The target is DNA topoisomerase 1 (topA) from Thermoplasma acidophilum: FRIIIAEKADAGRRIAYFLSGGQVKSHRAKGTSYLEFEYNGSKTYLIPLSGHIVEADFESGYSDWNKIDLSDLIDARIVKNIKNKVAYQTLQAFRGKVEEIVIATDYDREGELIGVEALDIIKEGKEEIRRAKFSAL

The starting antibody Fv, with each chain numbered sequentially, is: VH: EVQLVQSGAEVKKPGATVKISCKVSGYTFTDYYIHWVQQAPGKGLEWMGRVDPQSGDTKYNQKFKDKATITADKSTDTAYMELSSLRSEDTAVYFCAREPWLQGYFDYWGQGTLVTVSS VL: DIQMTQSPSSVSASVGDRVTITCKASQDIYVYVAWYQQKPGKAPKLLIYAASSLQSGVPSRFSGSGSGTDFTLTISSLQPEDFATYYCQQSVSYTFGGGTKVEIK

Predicted structure:
């Protein structure tokens, strides 16, 4: 089946309605949120994101700015912390189970970054990956 | 049994503020949007806005964006709408209603709260 | 904004009559229309969603149809308890029609 990554819940709903002709199931439970529908004979799931899924941070021991020497920050390892737990858990639930991933986030810098964040979480390298634009929606 | 129970009727003077509550039961509060709908005396229904109780995100009808503030408290399974700077034209029944996430229709409604604004 | 034009604004009918209420959307909304019944002093009650899907517990004399811009609610045989005001609502951005009051002759 296919996964579509959308940048916002409202945009994601409009994409799902457009592709399915209005037969869309919504799922929100157990820390996940996604839409389900049929498109071109294939089961399709759409995961709407609400901004960034992760954010940059320092490893433990570097998070208290008042106690850290600035020279130590040059050596600190930067890690990514989960900012949007629901988006992360939803993407993880589909990891390795899909044939095609479609990135349908906005065509701007933030949308491209959000799309890369989603791919880093969901793909295992066997999936067909596409980039789509739904600007008329 | 799904229920949305609203706070009781309010009588206010012009310029006052009112906060209406909508306490839900019989389902998982964070799985559904909560909407607010105005019905002025003898008039139809008008959508005011909604909150996603999971994230706190809101969306407002432009007409009401400077009048209403919509919030949700996950710890008490309660949504709120505050109306500020009340005027006589704000006299109405206010309903809360739930939307199955992103489905666009309102399957259960609160009983309504009459707010009367008079000098 | 998507506007919903509901007609007629009122109808007088007898028990047993077929009643038809229409809504026209200002743009194509596929099947994203819901219909509500409201009795005086009560909250609205969902009847129909997705243009034609009957909500659980709603009598089968109620039916919905339409797609695109033109939508219809039909009561096949009006009953005394159907005296109410009916609203359509577009599910894209939550705009209601102006309402149709059904009065018994």
């Amino acid at each position: 089946f296919r996964i579509i990554i959308a940048e916002k819940a409202d945009a994601g709903r409009r994409i799902a309605y457009f592709l399915s002709g209005g037969q869309v199931k919504s799922h929100r439970a157990k820390g996940t949120s996604y839409l389900e529908f049929e498109y071109n004979g294939s089961k399709t799931y759409l995961i709407p994101l609400s901004g960034h899924i992760v954010e940059a941070d320092f490893e433990s021991g570097y998070s208290d700015w008042n106690k850290i020497d600035l020279s130590d920050l040059i050596d600190a390892r930067i890690v990514k912390n989960i900012k949007n737990k629901v988006a992360y858990q939803t993407l993880q639930a589909f990891r390795g189970k899909v044939e095609e991933i479609v990135i349908a986030t906005d065509y701007d810098r933030e949308g491209e970054l959000i799309g890369v964040e989603a791919l880093d979480i969901i793909k295992e390298g066997k999936e067909e990956i596409r980039r789509a634009k739904f600007s008329a929606l | 049994e799904v229920q949305l129970v609203q706070s009781g009727a309010e009588v206010k003077k012009p310029g006052a503020t009112v906060k209406i509550s909508c306490k839900v039961s019989g389902y998982t509060f964070t799985d559904y949007y909560i909407h607010w709908v105005q019905q002025a005396p003898g008039k139809g229904l008008e959508w005011m806005g909604r909150v996603d109780p999971q994230s706190g995100d809101t969306k407002y009808n432009q007409k009401f964006k400077d009048k209403a503030t919509i919030t949700a408290d996950k710890s008490t399974d309660t949504a709120y709408m505050e109306l500020s700077s009340l005027r006589s034209e704000d006299t109405a029944v206010y309903f809360c209603a739930r939307e199955p996430w992103l489905q666009g229709y309102f399957d259960y409604w609160g009983q309504g709260t009459l707010v009367t604004v008079s000098s | 904004d998507i506007q919903m034009t509901q007609s007629p604004s009122s109808v007088s009918a007898s028990v047993g009559d077929r009643v038809t209420i229409t809504c026209k959307a200002s743009q194509d909304i596929y099947v994203y229309v819901a219909w509500y019944q409201q009795k005086p002093g009560k909250a609205p009650k969902l009847l129909i969603y997705a243009a034609s899907s009957l909500q659980s517990g709603v009598p089968s004399r109620f039916s919905g149809s339409g797609s695109g811009t033109d939508f219809t609610l039909t009561i096949s045989s009006l009953q005394p308890e159907d005296f109410a005001t009916y609203y359509c609502q577009q599910s894209v951005s939550y705009t209601f029609g102006g309402g149709t009051k059904v009065e018994i002759k």

All structures here are computed rather than measured, so read every effect on binding as a prediction.

Q: Would heavy-chain Q54E tighten or loosen the grip on the target?

A: Loosen it greatly, the prediction says. Heavy-chain Gln54, in CDR-H2, rests against the target's Arg28. Glutamate might seem a natural partner for arginine, yet this variant cannot be placed on the target with confidence, so there are no contacts to explain the loss. The starting design remains the current lead.

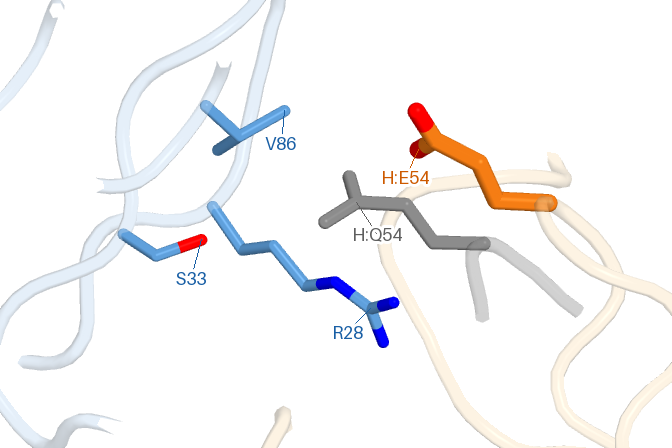
Heavy-chain Q54E, with the old side chain in gray, the new one in orange, and target Arg28, Ser33 and Val86 in blue. Only one of the repeated predictions is pictured each time, with dashes for its possible hydrogen bonds; a bond that most other predictions lack is treated as absent in the text.

Q: Would light-chain V31N help or hurt the interaction?

A: Help, according to the model. Light-chain Val31, in CDR-L1, grazes the target's Gly21 and Gly22, while asparagine brushes Gly22 and Gln23. Elsewhere, heavy-chain Thr30 gains a backbone hydrogen bond to target Arg28. A polar amide may suit the edge of this target loop better than valine, though such faint contacts explain little. This variant becomes the current lead.

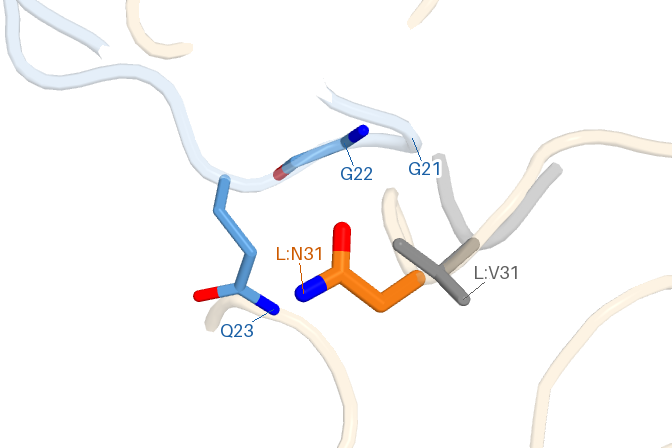
Light-chain V31N beside target Gly21, Gly22 and Gln23.

Q: Before light-chain Y32Q goes on an order sheet, does it hurt binding?

A: No, it is predicted to be essentially neutral. Light-chain Tyr32, in CDR-L1, lies against target Tyr17 and Gly22 and hydrogen-bonds to the Gly22 backbone. Glutamine gives up Gly22 but stays against Tyr17, and it hydrogen-bonds to both Tyr17 and target Arg13. The trade appears even, and the current lead keeps its tyrosine.

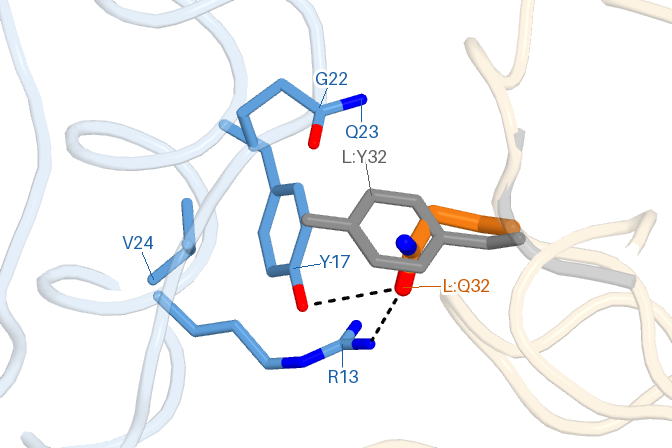
Light-chain Y32Q with target Arg13, Tyr17 and Gly22 through Val24.

Q: Does heavy-chain D57H improve binding, or is it a liability?

A: Neither; modelled binding is about the same. Heavy-chain Asp57, in CDR-H2, has no consistent contact with the target, and histidine only just reaches target Ser50, probably too lightly to matter. The swap is not kept.

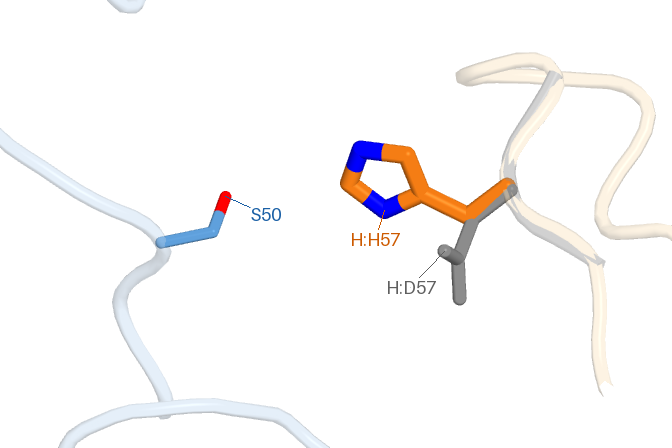
Heavy-chain D57H near target Ser50.

Q: Consider heavy-chain W101Y. Does it raise, lower or preserve binding?

A: It is expected to preserve it. Heavy-chain Trp101, in CDR-H3, covers a mostly strand surface formed by target Ser26, His27, Arg28, Ser33, Tyr34, Leu35 and Pro48, and makes a backbone hydrogen bond to Ser26. Tyrosine retains that bond and the packing against Ser26, Arg28, Ser33 and Leu35. Meanwhile, heavy-chain Gln54 picks up target Val86, and light-chain Tyr32 loses its packing against target Gly22. A smaller aromatic ring seems sufficient for the core of this patch, but tryptophan stays.

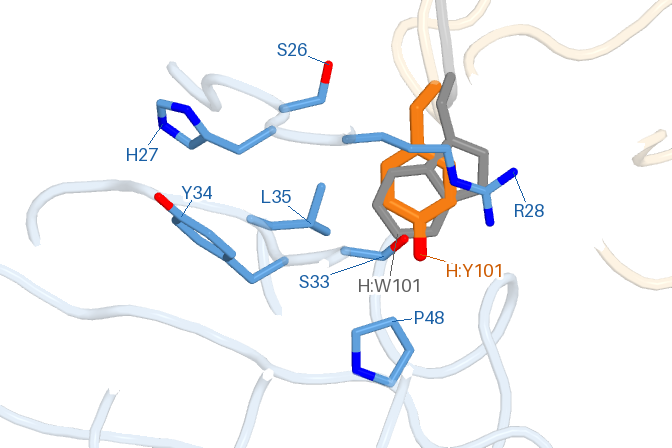
Heavy-chain W101Y against target Ser26 through Arg28, Ser33 through Leu35, and Pro48.

Q: Could you tell me whether the heavy-chain D57E/light-chain V92D variant loses or gains affinity relative to the current lead?

A: It gains predicted affinity. Light-chain Val92, in CDR-L3, only skims target Arg13, whereas aspartate forms salt bridges with both Arg13 and Arg14 on the target helix. Heavy-chain Glu57 lightly touches target Ser50, where Asp57 has no steady partner.

The light chain also adjusts nearby. Its Asn31 gains a hydrogen bond to the backbone of target Gly22, its Tyr32 trades packing against Gly22 for packing and a hydrogen bond with target Arg13, and its Ser91 loses a backbone hydrogen bond to that arginine. An acid facing two arginines is a plausible source of the gain, but neither swap is tested alone. Both enter the current lead.

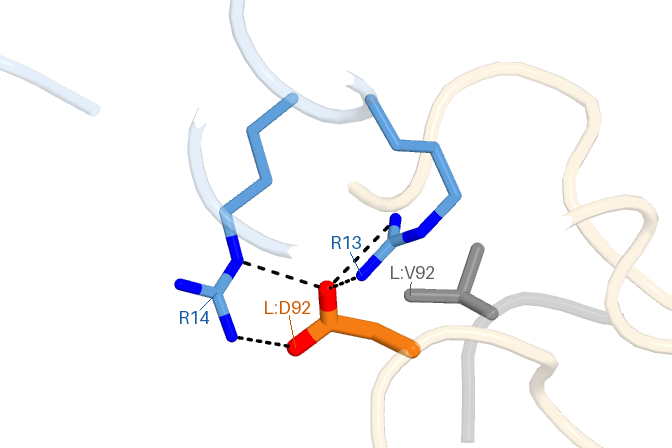
Light-chain V92D with target Arg13 and Arg14.

Q: Would heavy-chain K59Q tighten or loosen the grip?

A: Loosen it, in the model. Heavy-chain Lys59, in CDR-H2, forms a salt bridge with target Asp10, though it also sits near the positive Arg14. Neutral glutamine hardly reaches Asp10. Heavy-chain Gln103 gains a backbone hydrogen bond to target Tyr17, and light-chain Asn31 shifts its bond from the backbone of target Gly22 to that of Gly21. The salt bridge appears to outweigh these changes and any relief from repulsion, so lysine stays.

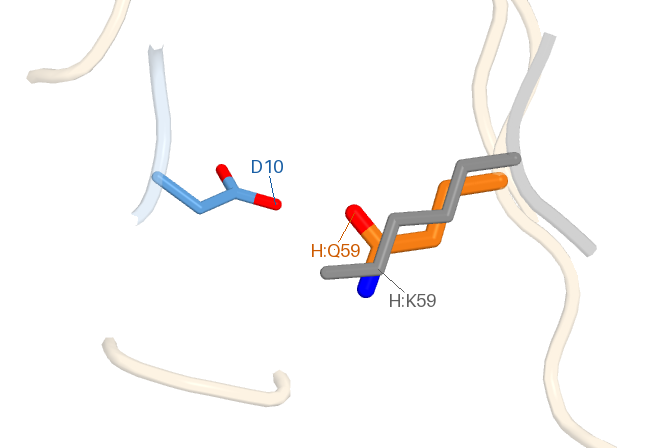
Heavy-chain K59Q beside target Asp10.

Q: With heavy-chain Glu57 and light-chain Asp92 now in place, would heavy-chain W101Y help or hurt?

A: Neither, really, as computed. Tyrosine keeps the backbone hydrogen bond to target Ser26 and the packing against Arg28 and Ser33, but lacks tryptophan's contacts with Tyr34, Leu35 and Pro48. Heavy-chain Glu57 and Lys59 engage target Ser50 and Asp10 more closely, while light-chain Tyr30 and Asn31 let go of target Phe18 and Gly22. These shifts may offset one another, and the current lead is unchanged.

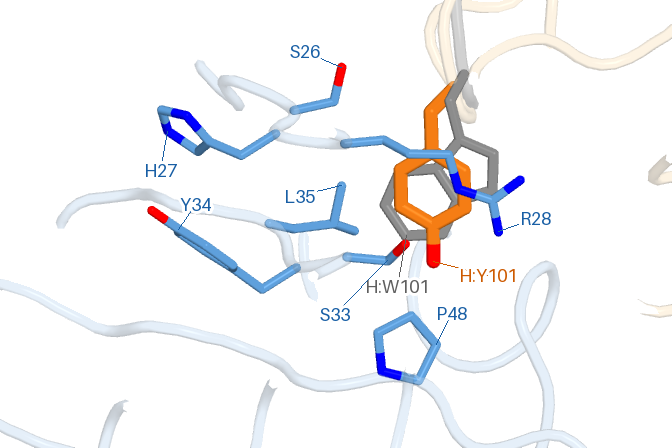
Heavy-chain W101Y among target residues including Ser26, Arg28, Ser33, Tyr34, Leu35 and Pro48.

Q: Before heavy-chain K59R is ordered, tell me: does it hurt binding?

A: No, it is actually predicted to help. Arginine keeps the salt bridge to target Asp10, although its charge now lies near target Arg13 as well as Arg14. Packing against target Ser26 passes from heavy-chain Gln103 to Trp101. Arginine's broad charged group may meet the carboxylate more comfortably, but the contacts give no clear reason for the gain. The swap is carried forward.

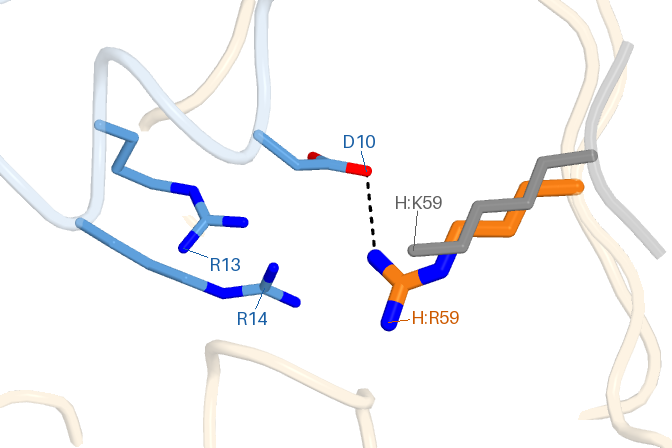
Heavy-chain K59R with target Asp10, Arg13 and Arg14.

Q: Does heavy-chain W101M improve binding, or is it a liability?

A: It is a severe predicted liability. Tryptophan spans the target patch around Ser26, Arg28 and Leu35, while the methionine variant yields no reliable bound arrangement. Since tyrosine is tolerated twice, this surface probably calls for a flat, rigid ring, which a flexible hydrophobic chain cannot imitate. The current lead retains Trp101.

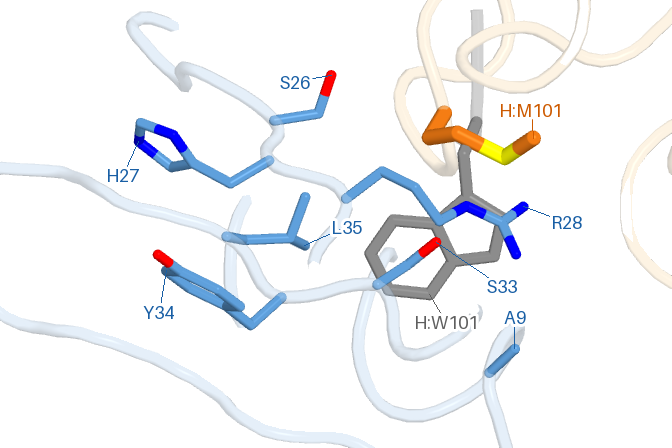
Heavy-chain W101M with target Ala9, Ser26 through Arg28, and Ser33 through Leu35.

Q: Consider heavy-chain Q103R. Does it raise, lower or preserve binding?

A: It raises modelled binding slightly. Heavy-chain Gln103, in CDR-H3, hydrogen-bonds to target Ser26. Arginine keeps that interaction and also bonds to the Ser26 backbone, perhaps because it is longer and has more hydrogen-bond donors. Arg103 joins the current lead.

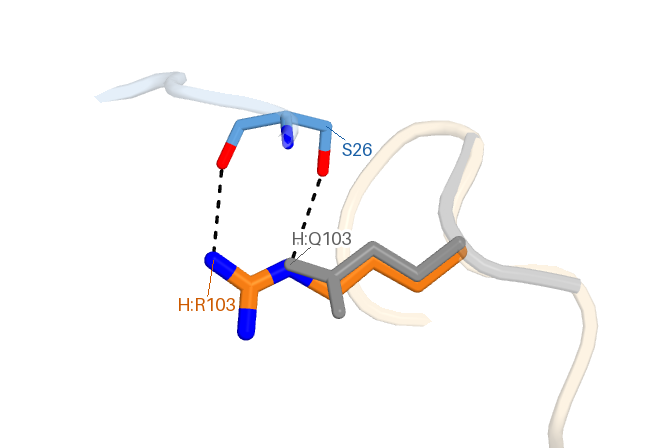
Heavy-chain Q103R beside target Ser26.

Q: Could you say whether the heavy-chain R59K variant loses or gains affinity?

A: Neither gain nor loss is predicted. Lysine preserves the salt bridge to target Asp10, giving up arginine's packing there but also its closeness to the like charge of target Arg13. Arginine's earlier advantage does not show in this background, which suggests that the positive charge matters more than which residue supplies it. Arg59 stays.

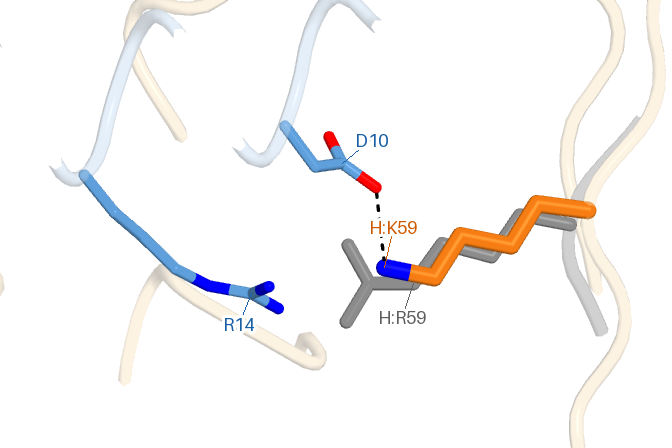
Heavy-chain R59K with target Asp10 and Arg14.

Q: Would heavy-chain Q54L/R103H tighten or loosen the grip?

A: Loosen it sharply, by prediction. In the current lead, heavy-chain Gln54 lies against target Arg28 and Val86, and heavy-chain Arg103 hydrogen-bonds to target Ser26. With both replaced, no trustworthy pose emerges. Leucine lacks the polar amide, and histidine is shorter than arginine and mostly uncharged. The Q54E result suggests that position 54 is sensitive, but either swap or both could be responsible. Neither is kept.

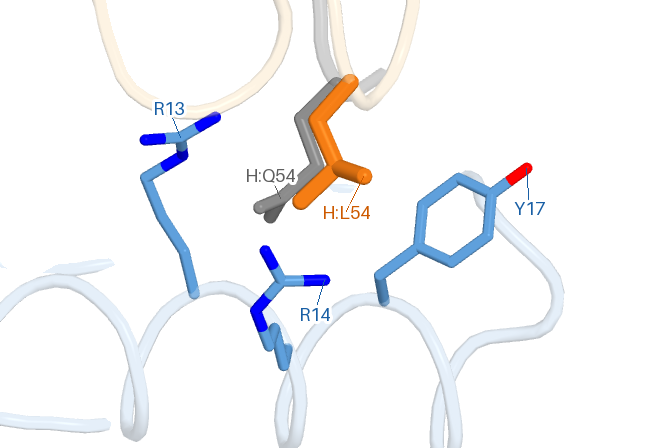
Heavy-chain Q54L, with the earlier binder overlaid on the variant's pose, and target Arg13, Arg14 and Tyr17.

Q: Would heavy-chain R50Y help or hurt the interaction?

A: Hurt, the model says. Heavy-chain Arg50, in CDR-H2, forms a salt bridge with target Asp10 despite lying near the positive Arg13. Tyrosine makes only glancing contact with Asp10. Light-chain Ser91, Asp92 and Tyr94 gain hydrogen bonds to target Arg13, but these apparently cannot replace the charge pair. The current lead stands.

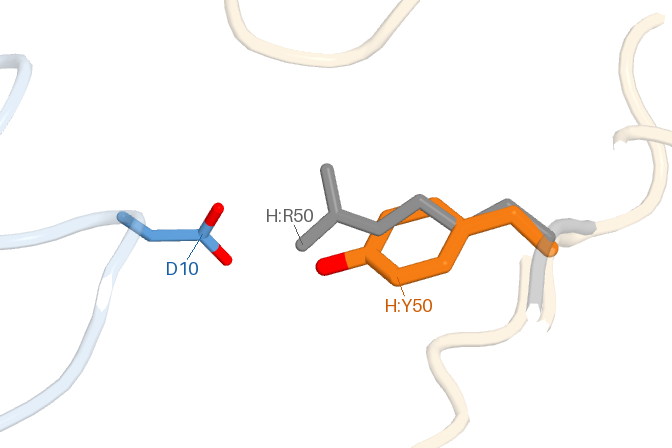
Heavy-chain R50Y near target Asp10.

The best design overall carries heavy-chain D57E/K59R/Q103R and light-chain V31N/V92D. It is predicted to bind far better than the start, with moderate confidence in its modelled interface.

Its sequence is: VH: EVQLVQSGAEVKKPGATVKISCKVSGYTFTDYYIHWVQQAPGKGLEWMGRVDPQSGETRYNQKFKDKATITADKSTDTAYMELSSLRSEDTAVYFCAREPWLRGYFDYWGQGTLVTVSS VL: DIQMTQSPSSVSASVGDRVTITCKASQDIYNYVAWYQQKPGKAPKLLIYAASSLQSGVPSRFSGSGSGTDFTLTISSLQPEDFATYYCQQSDSYTFGGGTKVEIK

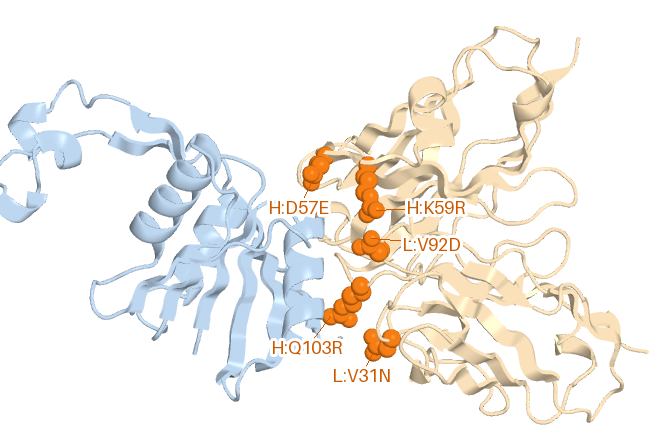
The final complex, with the target in pale blue, the binder in pale orange, and side chains that differ from the start as orange spheres.

So what does this target want from a binder? Along its helix, the predictions favor complementary charges: heavy-chain Arg50 and arginine or lysine at heavy-chain 59 facing target Asp10. Light-chain Asp92, facing target Arg13 and Arg14, fits the same pattern, although its gain is seen only together with heavy-chain Glu57.

On the target's strands, they favor an aromatic ring at heavy-chain 101, either tryptophan or tyrosine, and a hydrogen-bond donor at heavy-chain 103 for target Ser26, with arginine slightly ahead of glutamine. They also favor keeping heavy-chain Gln54 against target Arg28, which pairs with heavy-chain Asp52. Near target Tyr17 and the adjoining loop, asparagine is preferred to valine at light-chain 31, and light-chain 32 accepts tyrosine or glutamine.

The predictions argue against removing either positive charge beside target Asp10, placing methionine at heavy-chain 101 or glutamate at heavy-chain 54, and making the paired heavy-chain swap Q54L/R103H.